# Nanobody variants against a PTS EIIB domain

The target is a PTS EIIB type-2 domain-containing protein.

Target sequence: MKQKLIVACGSGVATSQTIASKIASQFEDDGIDFVVEAVDYKSIQNELPSAGIYVYVAQPDEAVLAKADELGIKVFPGIPFLTGMGMAEVYQEIVTVINERG

Starting nanobody, numbered sequentially rather than by an antibody scheme: EVQLVESGGRLVRTGGSLRLSCAASGFNINEFIYGWFRQAPGKEREVVAAIFPDEDSTWHADFVKGRFTISRDNAKNTVYLQMNSLKPEDTAVYYCAAIELGKDRPHSTKIYWGQGTQVTVSS

Backbone model:
Amino acid sequence: MKQKLIVACGSGVATSQTIASKIASQFEDDGIDFVVEAVDYKSIQNELPSAGIYVYVAQPDEAVLAKADELGIKVFPGIPFLTGMGMAEVYQEIVTVINERG
Amino acid sequence: EVQLVESGGRLVRTGGSLRLSCAASGFNINEFIYGWFRQAPGKEREVVAAIFPDEDSTWHADFVKGRFTISRDNAKNTVYLQMNSLKPEDTAVYYCAAIELGKDRPHSTKIYWGQGTQVTVSS
């Protein structure tokens, strides 16, 4: 279960589902076997312990970022996946984290 | 037909303030993320801030945090960028954009762009 990337946005899942789909599609193209899941931000505190990577969209609360840091969860911005701007760089950092974990 | 029209760009001095406006028409506000982007001469366009359809959740790039604030007025179909503590490096053409939320995975994301408004920050 540490092989899970979660995407969460403010109060809705539509944005996070779009980002999750883009990441999952790129993982599929690159042969990366890593679970990608869009979650409701209201569930974020319950979802963080099962994740290795958290991709945020709207600015997360400081408490959420502090918990991710405590749990060793790597945090990345999701906006580049919506815009295409800076996407390759963020994606490569994510792939690097996945390779380091296993 | 969808249309985004920016306004409010002008010359201001370092330390000054400016509010940009983006009038949106032909959009269903619940199906789009609105953003402000900028492009300085000789540089690539970059995202500055975004506002999401539900509960006005926002995101701001680190280089503008504490200085710029995105907001919207749904009754006027208008998105704003309040720019404070302006610096010469903020000089750019600023673009409003509407980012369509895709229902059918990556192939459905589309970005609609405004024409841009020039912001110039002098020493």

Every structure and every verdict on binding here comes from prediction, not measurement.

## Round 1

The mutation is W to H at position 59 in CDR2, where tryptophan rests against the target's Y56 and I79. Computed binding goes down, so the starting design remains the parent. Histidine reaches both residues, but its smaller, more polar ring probably covers this hydrophobic patch less well.

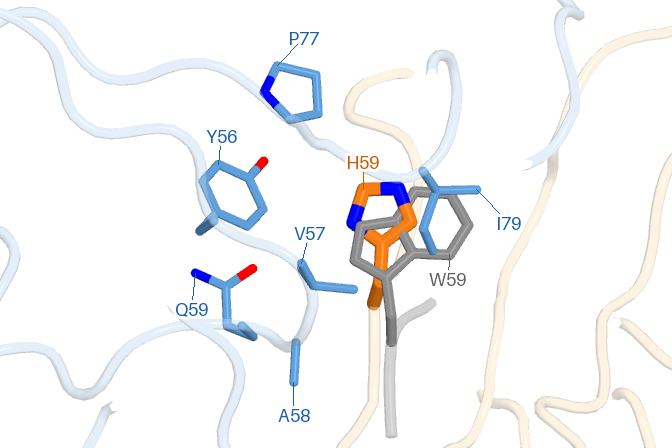
W (gray) to H (orange) at position 59, with target residues including Y56 and I79 in blue. Throughout, dashed lines are the polar contacts of just the one model drawn; the description keeps to bonds found in a majority of the models.

## Round 2

Next is I to L at position 99, a CDR3 residue that grazes target L82 and T83. Predicted binding holds level, and the parent stays. Leucine makes the same light contact, as suits a similar hydrophobe, and new packing of binder F52 and D54 against target S11 brings no evident benefit.

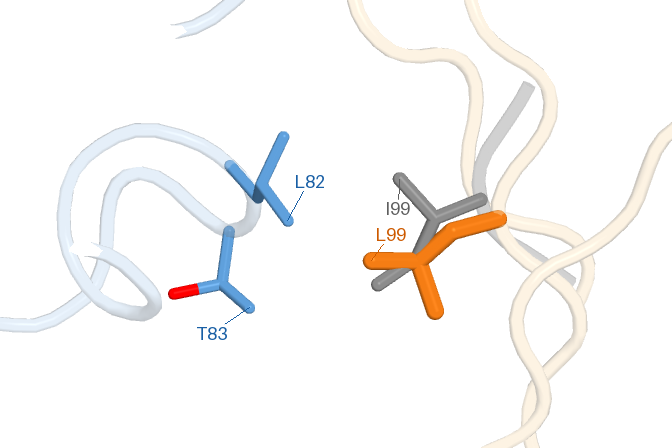
I to L at position 99, beside target L82 and T83.

## Round 3

In CDR1, I to Y at position 33 replaces a side chain lying against target T15. The variant is less likely to bind, by the model, and is dropped. Tyrosine cannot be placed reliably, so crowding by its ring is only a guess.

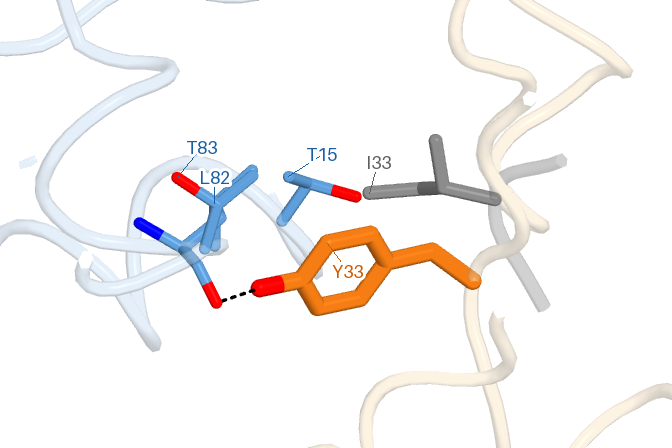
I to Y at position 33, with target T15, L82 and T83.

## Round 4

F to V at position 52 removes a CDR2 ring that contacts target C9, T15, V57, A58 and I79. Computed binding scarcely moves, and F52 stays. Valine only brushes C9, T15 and V57, while binder I99 settles against target L82. The ring apparently matters less than its contacts suggest.

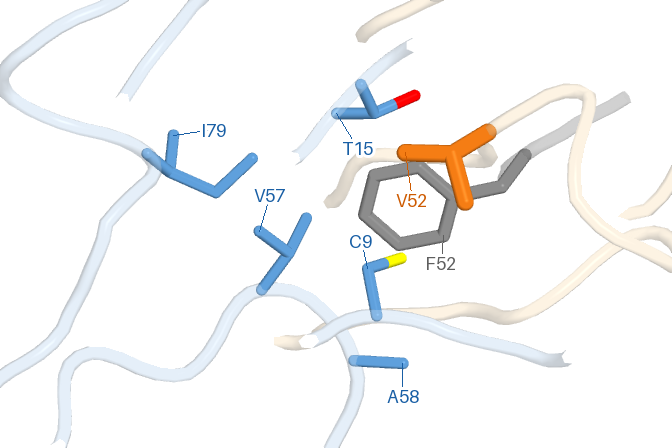
F to V at position 52, among target C9, T15, V57, A58 and I79.

## Round 5

F to L at position 52 puts a different side chain into the same target patch. The model finds this about as likely to bind as the parent, which stands. Leucine keeps target V57, and binder A50 now meets target I79, perhaps compensating for the ring.

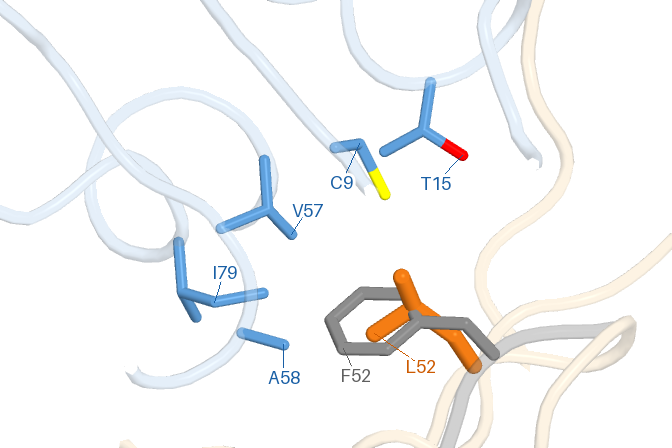
F to L at position 52, among target C9, T15, V57, A58 and I79.

## Round 6

E to T at position 55 shortens a CDR2 residue leaning on target S11. Predicted binding is essentially unchanged, as is the parent. Threonine skims target G10 and S11, and binder L101 picks up target A14 and T18. The negative charge seems dispensable.

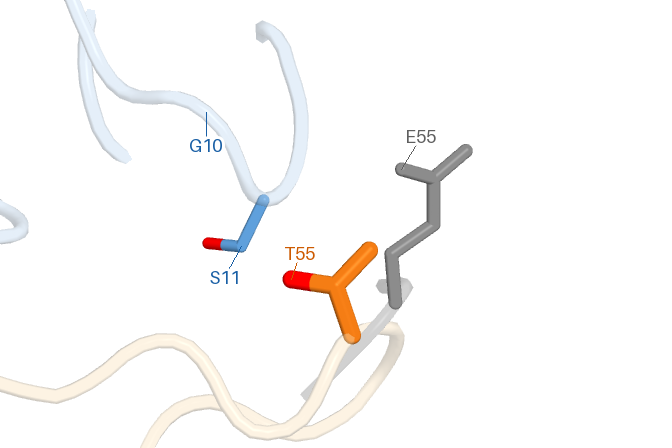
E to T at position 55, near target G10 and S11.

## Round 7

Two CDR2 mutations come together: A to S at position 50 and D to R at position 54. A50 just reaches target I79, and D54 hydrogen-bonds to the backbone of target G12. Computed binding goes down sharply, and both are discarded.

Neither new residue has a dependable placement. Arginine may suit the target loop poorly, since backbone amides often welcome a carboxylate, or serine may be too polar beside I79. Their effects cannot be separated.

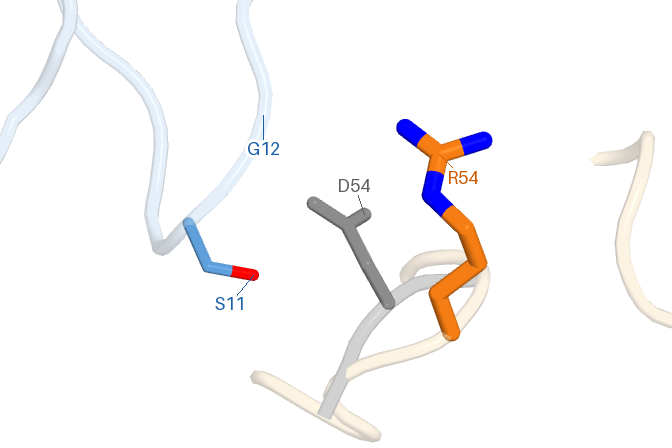
D to R at position 54, laid onto the parent's pose near target S11 and G12.

## Round 8

T to W at position 109 enlarges a CDR3 residue in light contact with target T18, K22 and L82. This is predicted to diminish binding and is not kept. The tryptophan's position is uncertain, though it may simply be too large for the space.

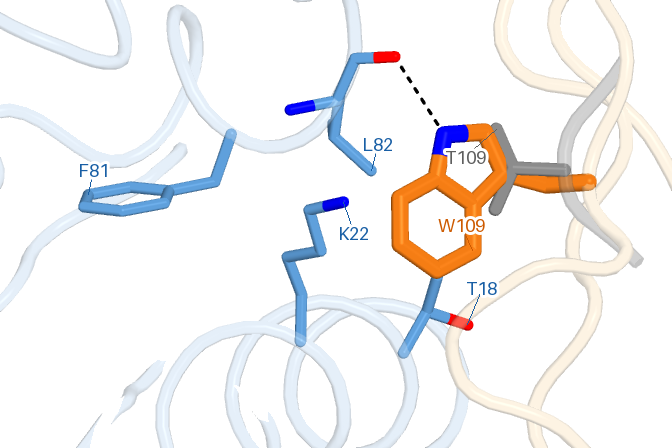
T to W at position 109, with target T18, K22, F81 and L82.

## Round 9

I to L at position 33 reshapes the CDR1 side chain against target T15. Computed binding stays about the same, and I33 remains. Leucine lies against target L82 instead, and binder T58 loses its backbone hydrogen bond to target Q59. The gain and losses may cancel.

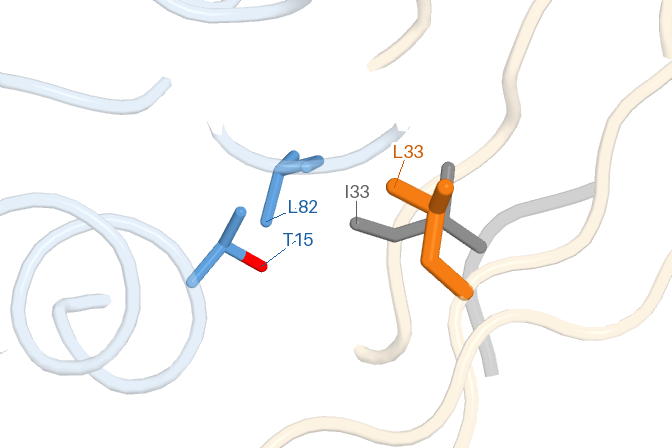
I to L at position 33, near target T15 and L82.

## Round 10

T to Y at position 58 alters the CDR2 residue whose backbone pairs with that of target Q59. The model sees no real difference in binding, so the parent is retained. The hydrogen bond survives, presumably because it needs no particular side chain. Binder F52, W59 and T109 gain contacts with target S11, P77 and L82 respectively, to no apparent advantage.

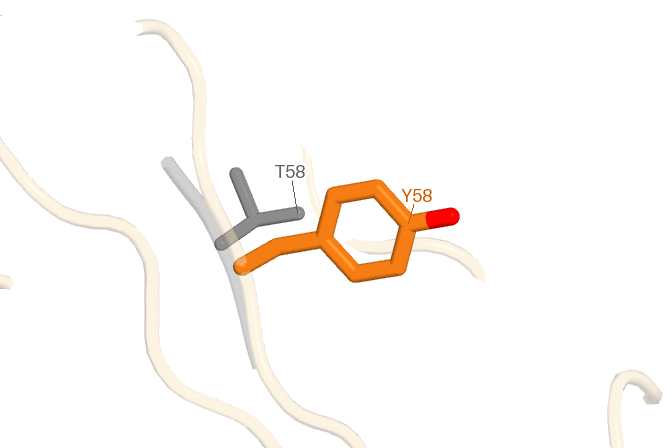
T to Y at position 58, with no target residue near enough to draw.

## Round 11

I to F at position 111 changes a CDR3 residue sitting against target T83. Computed binding goes up, and this variant becomes the parent. Phenylalanine has the same partner, so the contacts alone do not explain the gain. Its flat ring may cover that surface more fully.

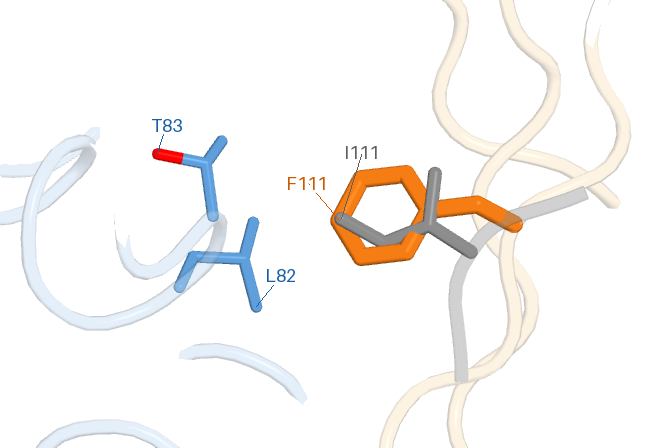
I to F at position 111, beside target L82 and T83.

## Round 12

I to L at position 33 returns in the F111 parent, where isoleucine only grazes target T15 and L82. This time it is predicted to diminish binding, and I33 stays. Leucine retains just a faint contact with L82. Since the same mutation was neutral before, F111 may have changed which shape fits here.

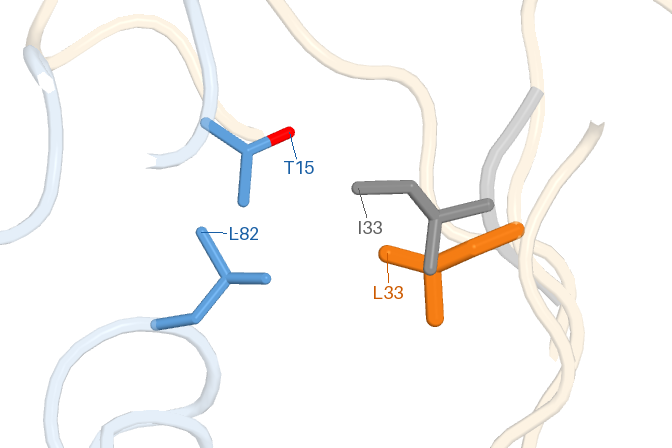
I to L at position 33, with target T15 and L82.

## Round 13

T to V at position 109 swaps a hydroxyl for a methyl at the edge of target T18, K22 and L82. By the model, the variant is more likely to bind, and V109 joins F111 in the parent. The same light contacts persist. A compact nonpolar group plausibly suits L82 and the aliphatic stem of K22, without tryptophan's bulk.

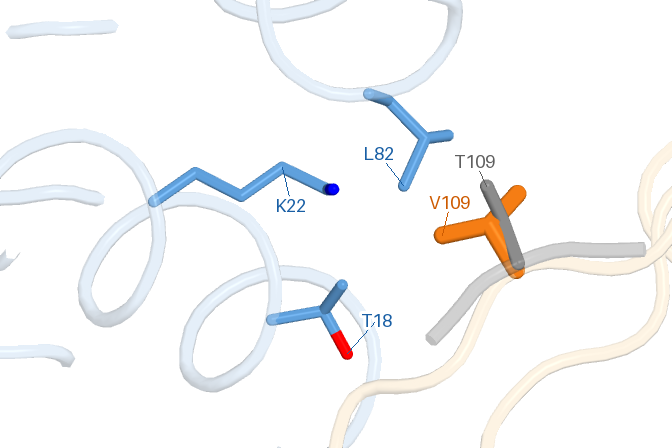
T to V at position 109, near target T18, K22 and L82.

## Round 14

P to N at position 53 replaces a CDR2 proline that skims target S11. Predicted binding is steady, and the parent keeps proline. Asparagine is equally peripheral, although binder D54 gains a hydrogen bond to the S11 backbone and binder L101 meets target A14. Proline's rigidity appears unnecessary.

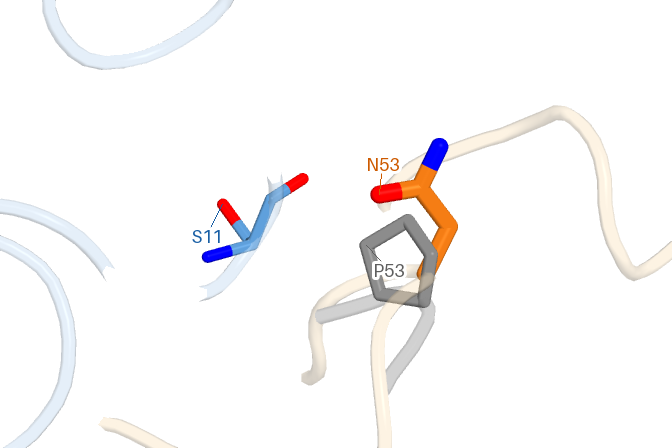
P to N at position 53, beside target S11.

## Round 15

In CDR3, H to N at position 107 changes a residue lying along the target helix at Q17, T18 and S21. Computed binding shows little change, so H107 stays. Asparagine keeps T18 and S21, gives up Q17 and hydrogen-bonds to S21, which looks like an even trade.

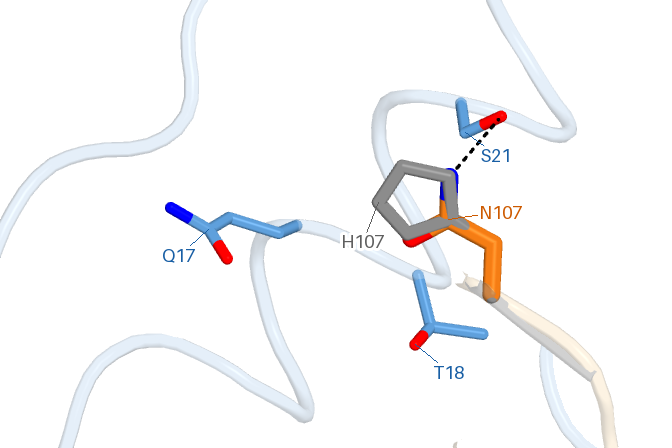
H to N at position 107, against target Q17, T18 and S21.

## Round 16

This round pairs S to I at position 57 with W to F at position 59, both in CDR2. S57 brushes target A58, while W59 covers target Y56, P77 and I79. The variant is far less likely to bind, by the model, and is set aside.

Isoleucine meets target G10, and phenylalanine keeps Y56 and I79 but loses P77. Binder F52 also leaves target A58 and I79, and binder K65 loses its hydrogen bond to target Q59. A cost for shrinking W59 would fit round 1, but bulk at 57 could also displace the loop.

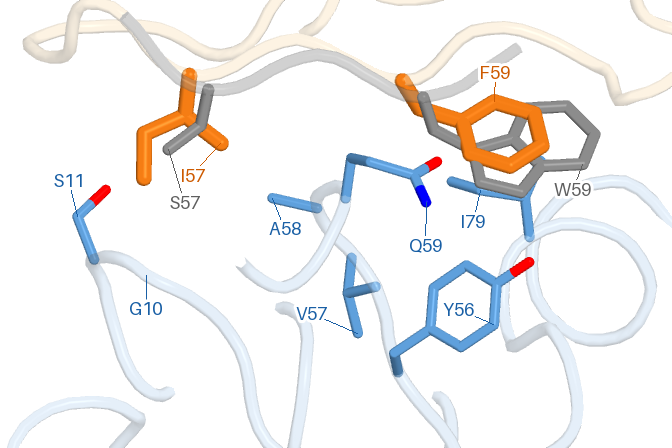
S to I at position 57 and W to F at position 59, with target residues including G10, Y56 and I79.

## Round 17

F to M at position 52 comes with S to G at position 57. In the parent, F52 contacts target V57, A58 and I79, and S57 lightly touches A58. The pair is predicted to boost binding, and both are carried forward.

Methionine rests on V57, glycine stays near A58, and binder A50 closes against I79. Binder D56 now contacts target G10 and hydrogen-bonds to the backbone of target S11, while binder D54 loses its packing there. Added flexibility may let CDR2 reseat itself, though neither mutation can be credited alone.

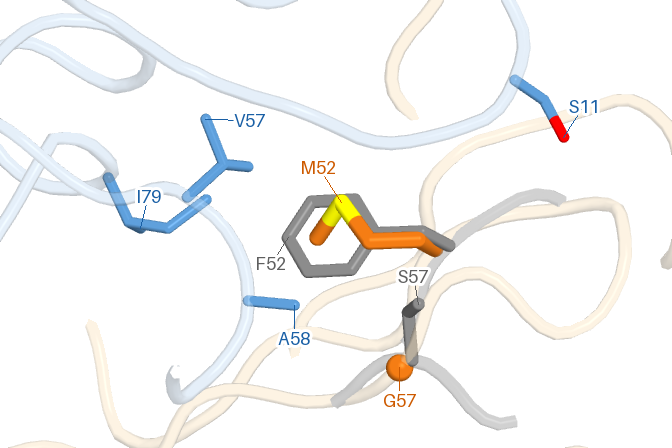
F to M at position 52 and S to G at position 57, with target S11, V57, A58 and I79.

## Round 18

T to Q at position 58 accompanies L to I at position 101 in CDR3. T58 makes the backbone hydrogen bond with target Q59, and L101 lies against target T15. Computed binding is much the same, and neither mutation is kept. The bond persists, again suggesting tolerance at 58, while isoleucine spans target A14, T15 and L82 without a net gain for the pair.

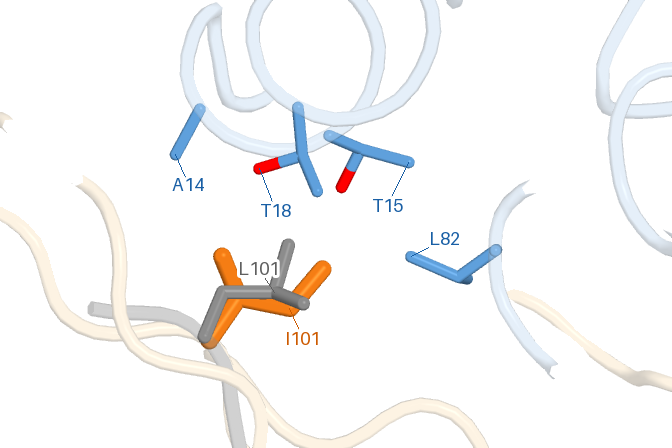
L to I at position 101, among target A14, T15, T18 and L82.

## The resulting design and what the target wants

The best design is the round 17 variant, carrying M52, G57, V109 and F111. By the model, it is far more likely to bind than the start, and its interface is placed with confidence.

Final sequence: EVQLVESGGRLVRTGGSLRLSCAASGFNINEFIYGWFRQAPGKEREVVAAIMPDEDGTWHADFVKGRFTISRDNAKNTVYLQMNSLKPEDTAVYYCAAIELGKDRPHSVKFYWGQGTQVTVSS

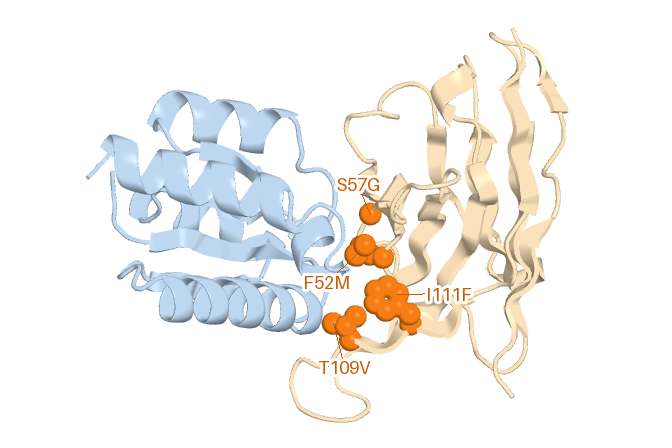
The final complex, with the target pale blue, the binder pale orange and side chains that differ from the start as orange spheres.

The predictions favor hydrophobic cover over target Y56 and the stretch from P77 to M85. Binder W59 spans Y56, P77, I79 and P80, with V47 and A50 also on I79. An aromatic F111 suits target T83, and framework F37, R45 and W113, never varied here, gather around target M85. Binder L101 and H107 line the target helix from T15 to S21, and position 109 does best small and nonpolar.

In CDR2, the favored arrangement pairs M52 with G57, with D56 hydrogen-bonding to target S11 and the backbone at 58 to target Q59. Binder positions 52, 53, 55, 58, 99 and 107 tolerate the substitutions tried, and extra contacts alone do not assure better predicted binding. The predictions argue against smaller rings at 59, large aromatics at 33 or 109, L33 alongside F111, and the pairs S50 with R54 and I57 with F59.